How does a small helical protein grip a surface where charged, polar and oily side chains lie side by side? Covering such a surface strips water from all of them, and the binder has to repay that cost. The target here is immunity protein 7 of a polymorphic toxin system from Actinomycetes, and the site spans several strands and their adjoining loops. All the structures and binding outcomes below are computed, not measured.

Target sequence: MPILKAEPEVGESIDDPSEDAIFMLLDDIEEGQGNYLIITRTADATGHTYAQTYRNDDGSYLVEYRAGGADRHFQTIAADMRTAHNLLTAWAFELDGWRERAEWSRLEL

Starting minibinder: MSFEELKKKVIKYLEKAKKKYPKIAKALNRVITKIRKVNYEDPELVKVLSKLLSKFEKGEASKKILIRYSTYLDYLLDTVAAIAAAIAAQ

The predicted pose of the binder on its target:
């Protein structure tokens, strides 16, 4: 059973993506293949734990994550693809200090 | 507005959104199917559907907004279904 699942807007999903696989999916977005990528932590059967990114027209990336609860949805703006990649991989692989890599704002849905 | 009326209105807008954004139609279909099936009026589900409906009615349901809400709704609807099944088993 995979721990992570990456689902791009265009193309096939990838189970347990590597850091390089996540980079390739974001590079596809930079080259015009869709706008978004969703990465889900699949161990939670309810699926409430995920991160996603959406490339804006100005080249910045909206990055969001949800931490398993109704009030636990956060967002930030990454200036470019490399910053979005850094944030997404830090989240996906639970790197120490990943939350401190950006100024996250809570988003009420 | 009743829960069933809320569901119908949101579904109607999502069906129109599939035509505007055909590349995400599969993701939108998944959510539409789950909304049609849900009968349990979970308070969080009502809140989220109402906010999405408001976004549609205000003309604010961009592709980015649709993906944000559909991703959460896809998971929330599964959670609500599990809650309803657990209640029925008691």
């Amino acid at each position: 059973m995979p721990i992570l699942k990456a689902e791009p807007e265009v193309g096939e999903s990838i189970d347990d993506p590597s850091e390089d696989a996540i980079f390739m999916l974001l590079d596809d977005i930079e080259e015009g293949q869709g706008n978004y990528l969703i990465i889900t932590r699949t161990a939670d059967a309810t699926g409430h734990t995920y991160a996603q990114t959406y490339r804006n027209d100005d080249g910045s990336y909206l990055v969001e994550y949800r931490a398993g609860g109704a009030d636990r949805h956060f967002q930030t703006i990454a200036a470019d693809m490399r910053t979005a990649h850094n944030l997404l991989t830090a989240w996906a692989f639970e790197l120490d200090g990943w939350r401190e890599r950006a100024e996250w704002s809570r988003l009420e849905l | 507005m009743s829960f069933e009326e809320l569901k119908k209105k949101v579904i109607k807008y999502l069906e129109k959104a599939k035509k505007k954004y055909p590349k995400i139609a599969k993701a939108l279909n998944r959510v539409i199917t789950k909304i049609r099936k849900v009968n349990y009026e979970d308070p969080e589900l009502v809140k989220v559907l109402s906010k999405l409906l408001s976004k549609f009615e205000k003309g604010e349901a961009s592709k980015k907004i649709l993906i944000r809400y559909s991703t959460y709704l896809d998971y929330l609807l599964d959670t609500v279904a599990a809650i309803a099944a657990a209640i029925a088993a008691q």

Every edit is made in the binder. Each mutant is built from the parent, the best design so far, and its edits are dropped unless it is predicted to bind better.

## Lysine 64 to leucine

Lys64, in binder helix 4, lies against target Tyr54 and Leu62 and hydrogen-bonds to Asn56. For the leucine mutant, we'd expect binding to be far weaker than the parent's. No reliable complex emerges. Leucine offers hydrocarbon for packing, but probably misses lysine's reach and polar tip.

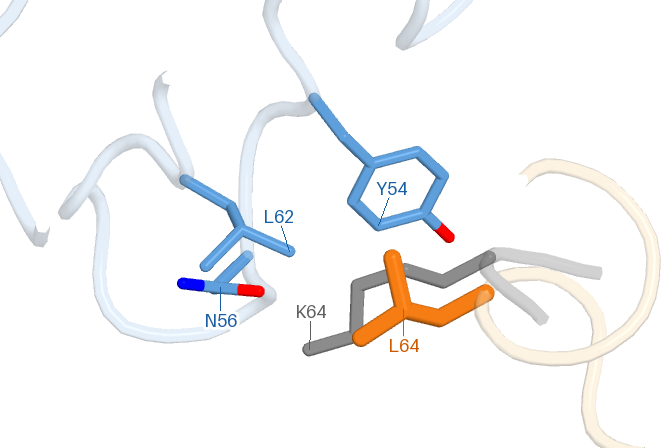
Lysine 64 to leucine, with the old side chain gray, the new one orange, and target Tyr54, Asn56 and Leu62 blue. Each close-up shows one of several predicted models, with close polar atoms joined by dashes; the text follows the consensus of the predictions, so the two can differ.

## Lysine 64 to tyrosine

The same lysine, beside target Tyr54, Asn56 and Leu62, now becomes aromatic. Introducing tyrosine is predicted to lower binding sharply. The binder's placement becomes uncertain. Tyrosine can donate a hydrogen bond, so lysine's charge or flexibility may matter too.

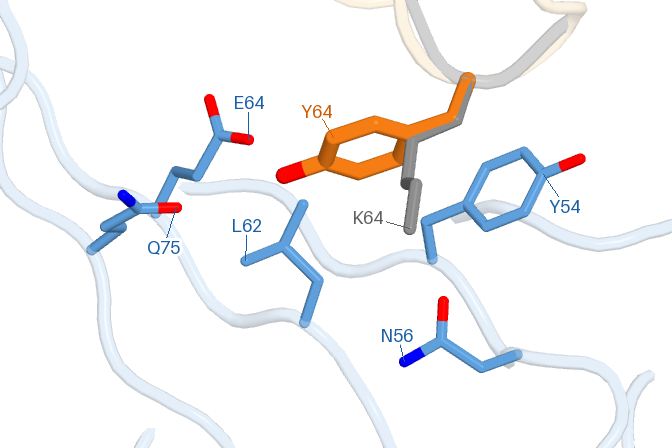
Lysine 64 to tyrosine, overlaid on the parent near target Tyr54, Asn56 and Leu62.

## Glutamate 44 to isoleucine, lysine 51 to tryptophan

In helix 3, Glu44 touches target Ala70, while Lys51 forms a salt bridge with target Glu108 and a hydrogen bond to the Leu109 backbone. Predicted binding after these edits is much weaker. There is no dependable structure to inspect. Losing the salt bridge is a plausible cause, though either edit could be responsible.

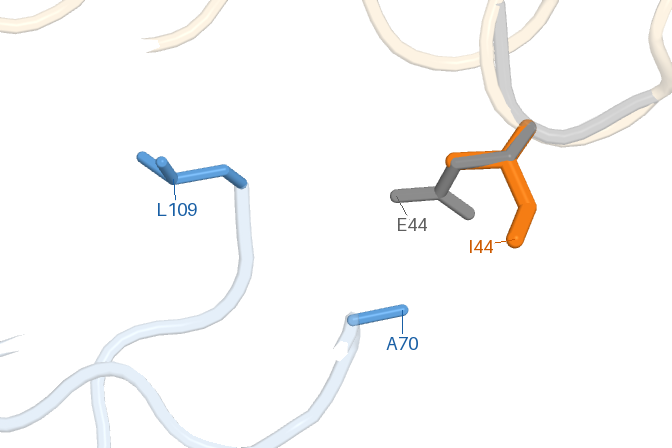
Glutamate 44 to isoleucine, overlaid on the parent near target Ala70 and Leu109.

## Glutamate 44 to leucine, lysine 63 to arginine

Glu44 rests on target Ala70, and Lys63, in helix 4, pairs with target Glu9 and hydrogen-bonds to Asn35. The computed outcome is a large loss of binding. The mutant finds no convincing orientation. Arginine preserves the charge at 63, but we cannot separate its change of shape from the loss of Glu44.

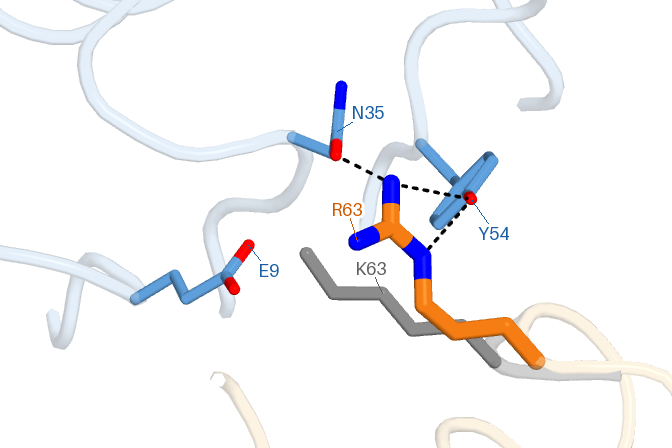
Lysine 63 to arginine, with target Glu9, Asn35 and Tyr54.

## Threonine 71 to leucine

Thr71, in helix 4, sits against Ile38 and Tyr50 on the target's strands. Following this edit, the binder is expected to bind far less tightly. Its contacts cannot be assigned with confidence. Leucine suits oily neighbours, so its extra bulk or the missing hydroxyl is the likelier trouble.

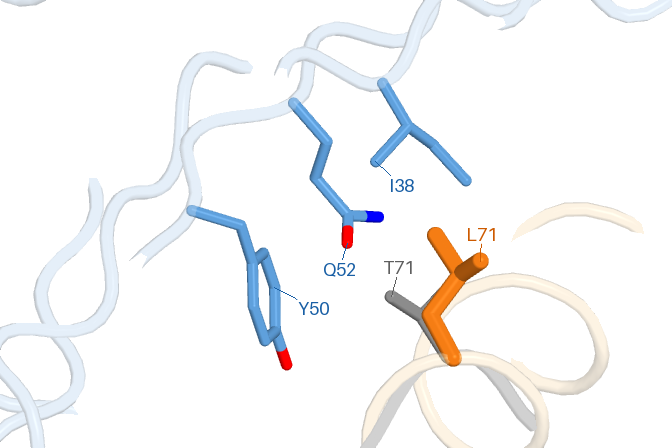
Threonine 71 to leucine, overlaid on the parent near target Ile38, Tyr50 and Gln52.

## Lysine 51 to tryptophan, threonine 71 to alanine

Lys51 holds the target's last residues, Glu108 and Leu109, and Thr71 covers target Ile38 and Tyr50. Bearing both substitutions, the binder is predicted to bind much less strongly. No clear binding mode remains. A lost charge pair and a gap left by alanine could each contribute.

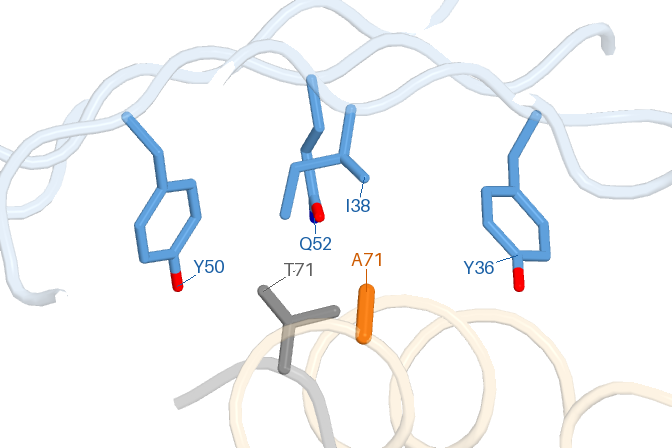
Threonine 71 to alanine, with target Tyr36, Ile38, Tyr50 and Gln52.

## Glutamate 44 to valine, arginine 68 to histidine

Glu44 meets target Ala70, while Arg68, in helix 4, pairs with target Glu64 and lies along Leu107 and Leu109. For this mutant, we'd expect far weaker binding than the parent's. The complex is poorly defined. Histidine, short and mostly neutral, probably cannot replace that salt bridge, although valine may also cost something.

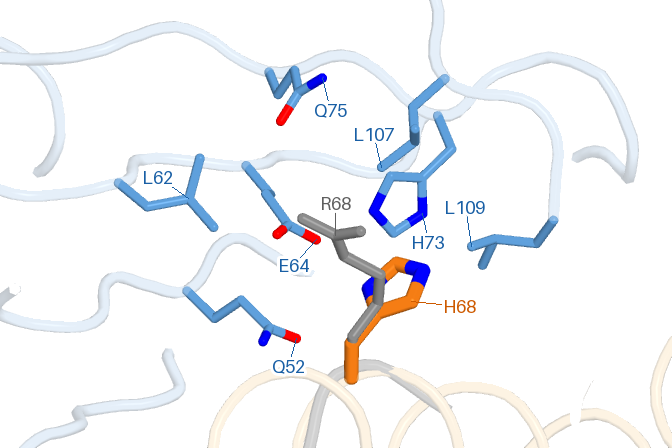
Arginine 68 to histidine, overlaid on the parent near target Glu64, Leu107 and Leu109.

## Lysine 63 to tyrosine

Lys63 offers its amine to Glu9 and Asn35 in the target's loops. Introducing tyrosine is predicted to lower binding greatly. The binder has no trustworthy placement, which suggests that a positive charge beside target Glu9 helps anchor it.

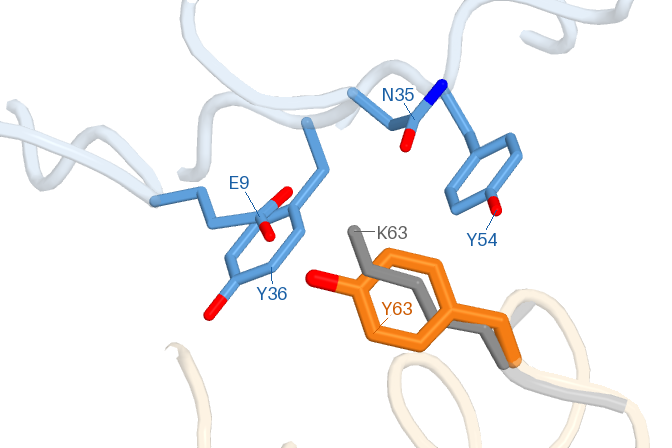
Lysine 63 to tyrosine, overlaid on the parent near target Glu9, Asn35 and Tyr54.

## Lysine 51 to phenylalanine, arginine 68 to threonine

Lys51 and Arg68 form salt bridges with target Glu108 and Glu64, respectively. Modelled binding after these edits is far weaker. No credible arrangement appears, perhaps because both target acids lose their partners.

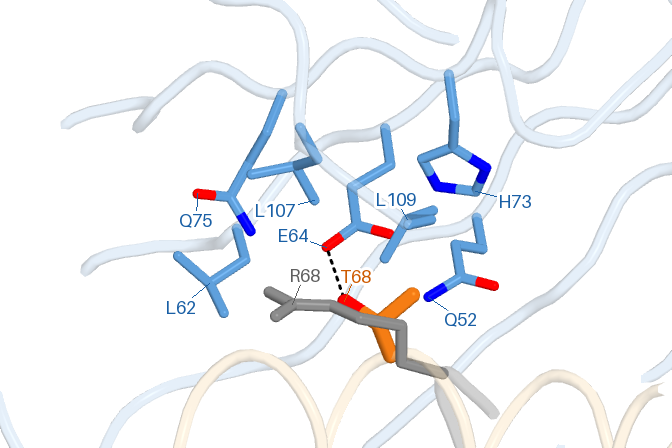
Arginine 68 to threonine, with target Glu64, Leu107 and Leu109.

## Tyrosine 69 to methionine, threonine 71 to valine

In helix 4, Tyr69 leans on target Leu109, and Thr71 on target Ile38 and Tyr50. The predicted outcome is a severe loss of binding. The new contacts are uncertain. Valine is about threonine's size, so the missing hydroxyl at 71 or ring at 69 seems a likelier cause than crowding.

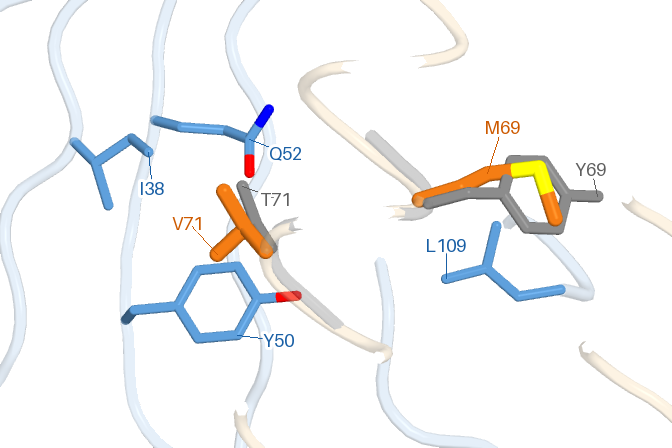
Tyrosine 69 to methionine and threonine 71 to valine, overlaid on the parent near target Ile38, Tyr50 and Leu109.

## Tyrosine 69 to valine, tyrosine 75 to serine

Tyr69 touches target Leu109. Further along helix 4, Tyr75 lies against target Tyr50 and hydrogen-bonds to Thr40. Following these edits, the binder is expected to bind much less tightly. It cannot be positioned reliably, possibly because two small side chains leave too little packing surface.

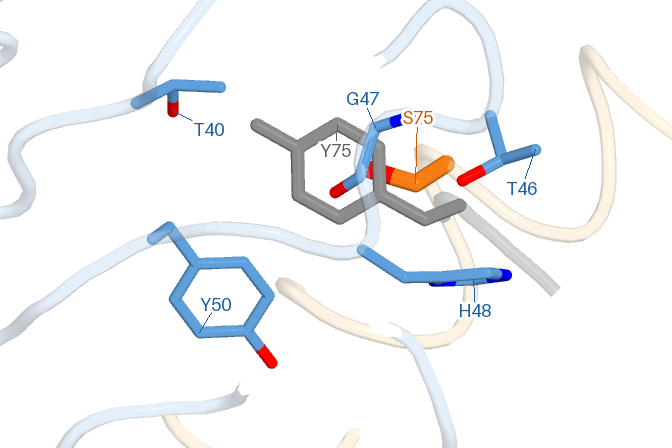
Tyrosine 75 to serine, with target Thr40, His48 and Tyr50.

## Arginine 68 to isoleucine

Arg68 contacts target Glu64, Leu107 and Leu109, and this time changes alone. Bearing isoleucine, the binder is predicted to bind far less strongly. No well-defined complex results. Together with the histidine and threonine mutants, this suggests a need for length and positive charge, despite the nearby leucines.

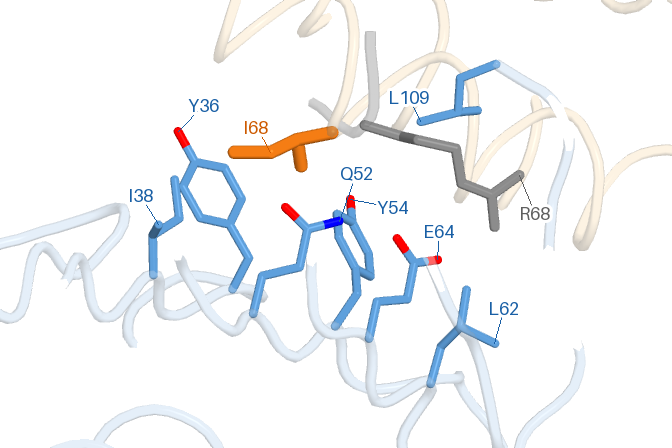
Arginine 68 to isoleucine, with target Leu62, Glu64 and Leu109.

## Lysine 51 to arginine, tyrosine 75 to arginine

Lys51 engages target Glu108 and Leu109, and Tyr75 engages target Thr40 and Tyr50. For this mutant, we'd expect stronger binding than the parent's, and both edits carry forward.

Arg51 keeps the salt bridge and backbone hydrogen bond and now also presses against target Glu108. Arg75 still reaches target Thr40 and Tyr50 and adds a hydrogen bond to the Gly47 backbone. Elsewhere, binder Arg68 gains a hydrogen bond to target Gln75, and binder Ile24 leaves target Tyr36. Arginine's broad tip can serve several acceptors at once, which may explain the gain, but neither edit is tested alone.

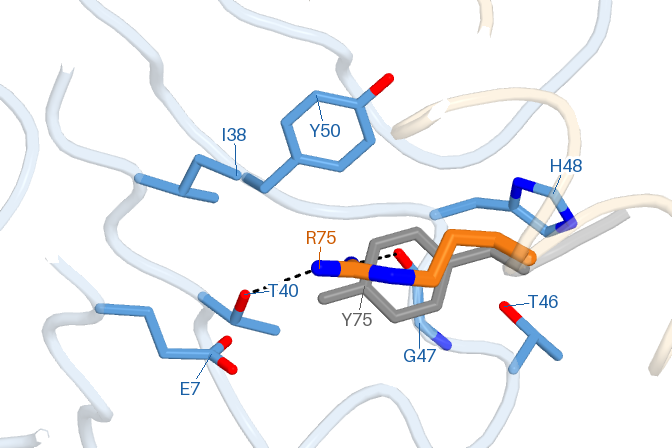
Tyrosine 75 to arginine, with target Glu7, Thr40, Gly47 and Tyr50.

## Lysine 47 to glutamine, arginine 51 to valine

In helix 3, Lys47 has no lasting contact with the target, whereas Arg51 grips target Glu108 and Leu109. Introducing these edits is predicted to lower binding. Gln47 only grazes target Leu109, and Val51 makes no consistent contact. Binder Tyr72 loses its contact with target His48 and its hydrogen bond to Arg66, while binder Arg75 picks up that histidine. Releasing the target's tail is the likeliest cost.

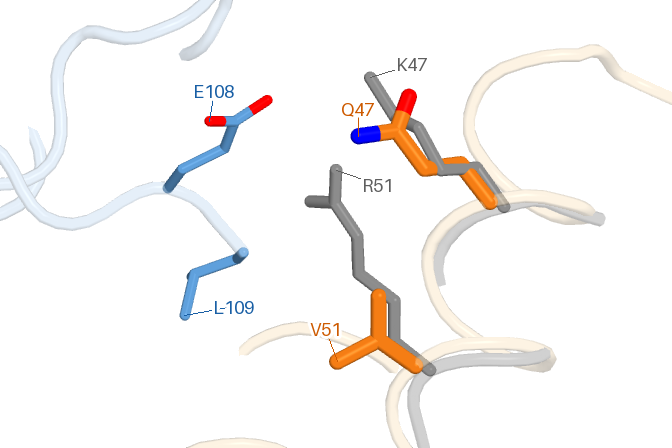
Lysine 47 to glutamine and arginine 51 to valine, with target Glu108 and Leu109.

## Lysine 23 to arginine

Lys23, in helix 2, just brushes target Glu9. Computed binding after the edit is stronger, and this mutant becomes the parent. Arg23 settles against Glu9, Val10 and Gly34 in the target's loops. Since the charge is unchanged, the gain probably comes from greater reach and contact surface.

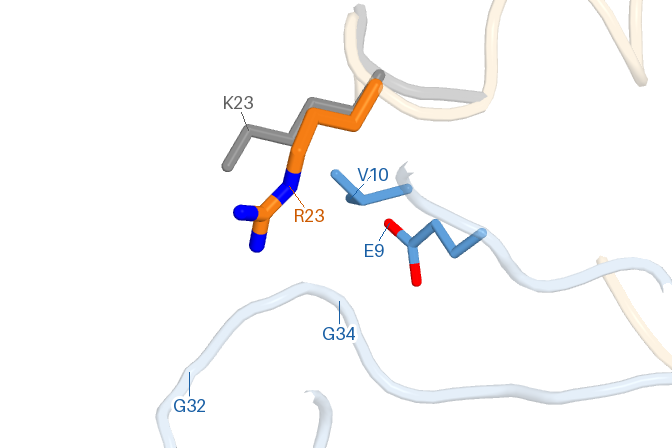
Lysine 23 to arginine, with target Glu9, Val10, Gly32 and Gly34.

## Threonine 71 to valine, arginine 75 to tryptophan

In this parent, Thr71 hydrogen-bonds to target Gln52, and Arg75 pairs with target Glu7 while bonding to Thr40 and Gly47. The predicted outcome is a loss of binding. Val71 retains the packing against target Ile38 and Tyr50 but cannot bond to Gln52, and Trp75 touches only target His48. Binder Tyr72 and Thr79 both lose that histidine. Packing apparently fails to repay the lost polar network, though each edit's share is unknown.

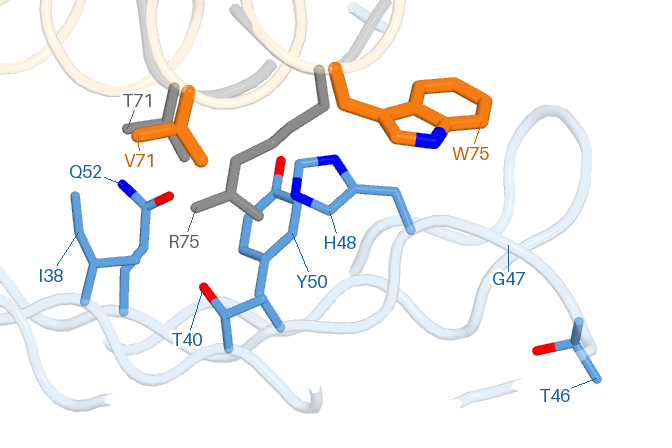
Threonine 71 to valine and arginine 75 to tryptophan, with target Thr40, His48, Tyr50 and Gln52.

## Tyrosine 72 to tryptophan

Tyr72, in helix 4, lies among target His48, Arg66 and Leu109 and hydrogen-bonds to the arginine. Following this edit, the binder is expected to bind far less tightly. Trp72 still meets target Arg66 and Leu109 but loses His48 and the hydrogen bond. Binder Arg51 also releases target Glu108, and binder Arg68 leaves target Leu109. The larger ring seems to disturb its neighbours, outweighing a new salt bridge from binder Glu44 to target Arg66.

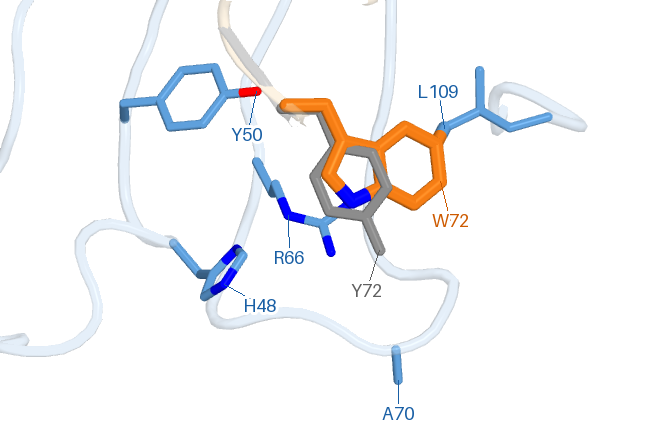
Tyrosine 72 to tryptophan, with target His48, Arg66 and Leu109.

## Lysine 63 to arginine, isoleucine 67 to lysine

Lys63 contacts target Glu9, Asn35 and Tyr54, and Ile67, a helical turn away, rests on target Tyr36. Bearing these substitutions, the binder is predicted to bind much less strongly. Its position is unresolved. Burying a charge at 67 may be costly, but Arg63 also appears in an earlier weak mutant and remains suspect.

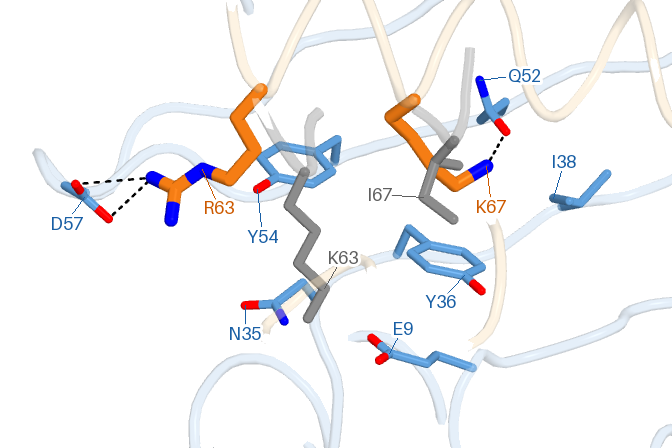
Lysine 63 to arginine and isoleucine 67 to lysine, with target Glu9, Asn35, Tyr36 and Tyr54.

## Isoleucine 24 to methionine, isoleucine 67 to valine

Ile24, in helix 2, touches target Glu9, and Ile67 touches target Tyr36. For this mutant, we'd expect stronger binding than the parent's, and both edits are kept. Met24 reaches target Glu9 and Tyr36, Val67 meets target Tyr36 and Tyr54, and binder Lys63 adds packing against target Asn35. A flexible chain and a smaller one may together fit these rings more closely.

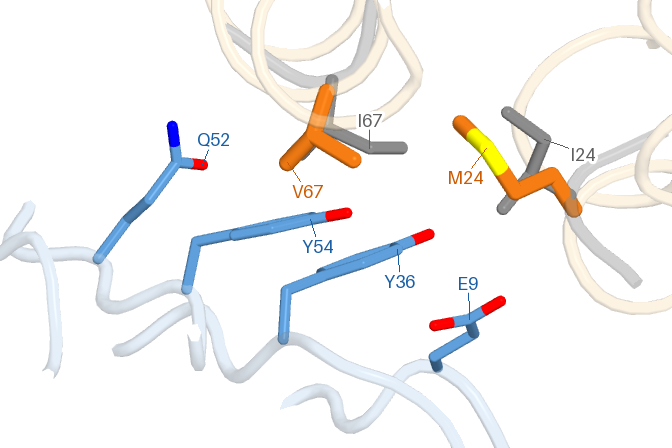
Isoleucine 24 to methionine and isoleucine 67 to valine, with target Glu9, Tyr36 and Tyr54.

## What this target wants

This last mutant is the best overall, with predicted binding far stronger than the starting design's. It carries forward Arg23, Met24, Arg51, Val67 and Arg75.

Final sequence: MSFEELKKKVIKYLEKAKKKYPRMAKALNRVITKIRKVNYEDPELVKVLSRLLSKFEKGEASKKILVRYSTYLDRLLDTVAAIAAAIAAQ

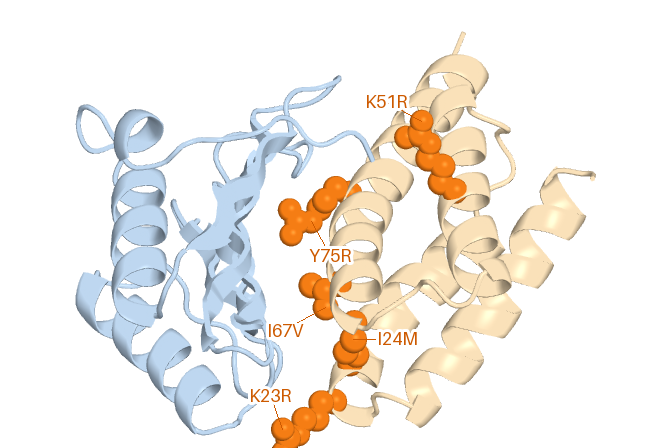
The final complex, with the target pale blue, the binder pale orange, and side chains that differ from the start as orange spheres.

The predictions favor long, positive side chains facing the target's acids: binder Arg51 at target Glu108, Lys63 at Glu9, Arg68 at Glu64 and Arg75 at Glu7. Arginine is favored at 23, 51 and 75, where in the final model it also bonds to the backbone of target Gly32, Leu109 and Gly47, respectively. Lysine remains the preferred residue at 63 and 64.

Helix 4 carries most of the interface, and its uncharged positions appear to need a close fit. The models favor compact Val67 against target Tyr36 and Tyr54, small polar Thr71 beside target Gln52, and Tyr72 and Thr79 at target His48. From helix 2, flexible Met24 adds packing against target Tyr36.

The predictions argue against trading the positive anchors for hydrophobic or aromatic residues and against enlarging positions 71 or 72. On the less certain evidence of paired edits, they also discourage replacing Glu44 or Tyr69, removing the hydroxyl at 71, or placing a charge at 67.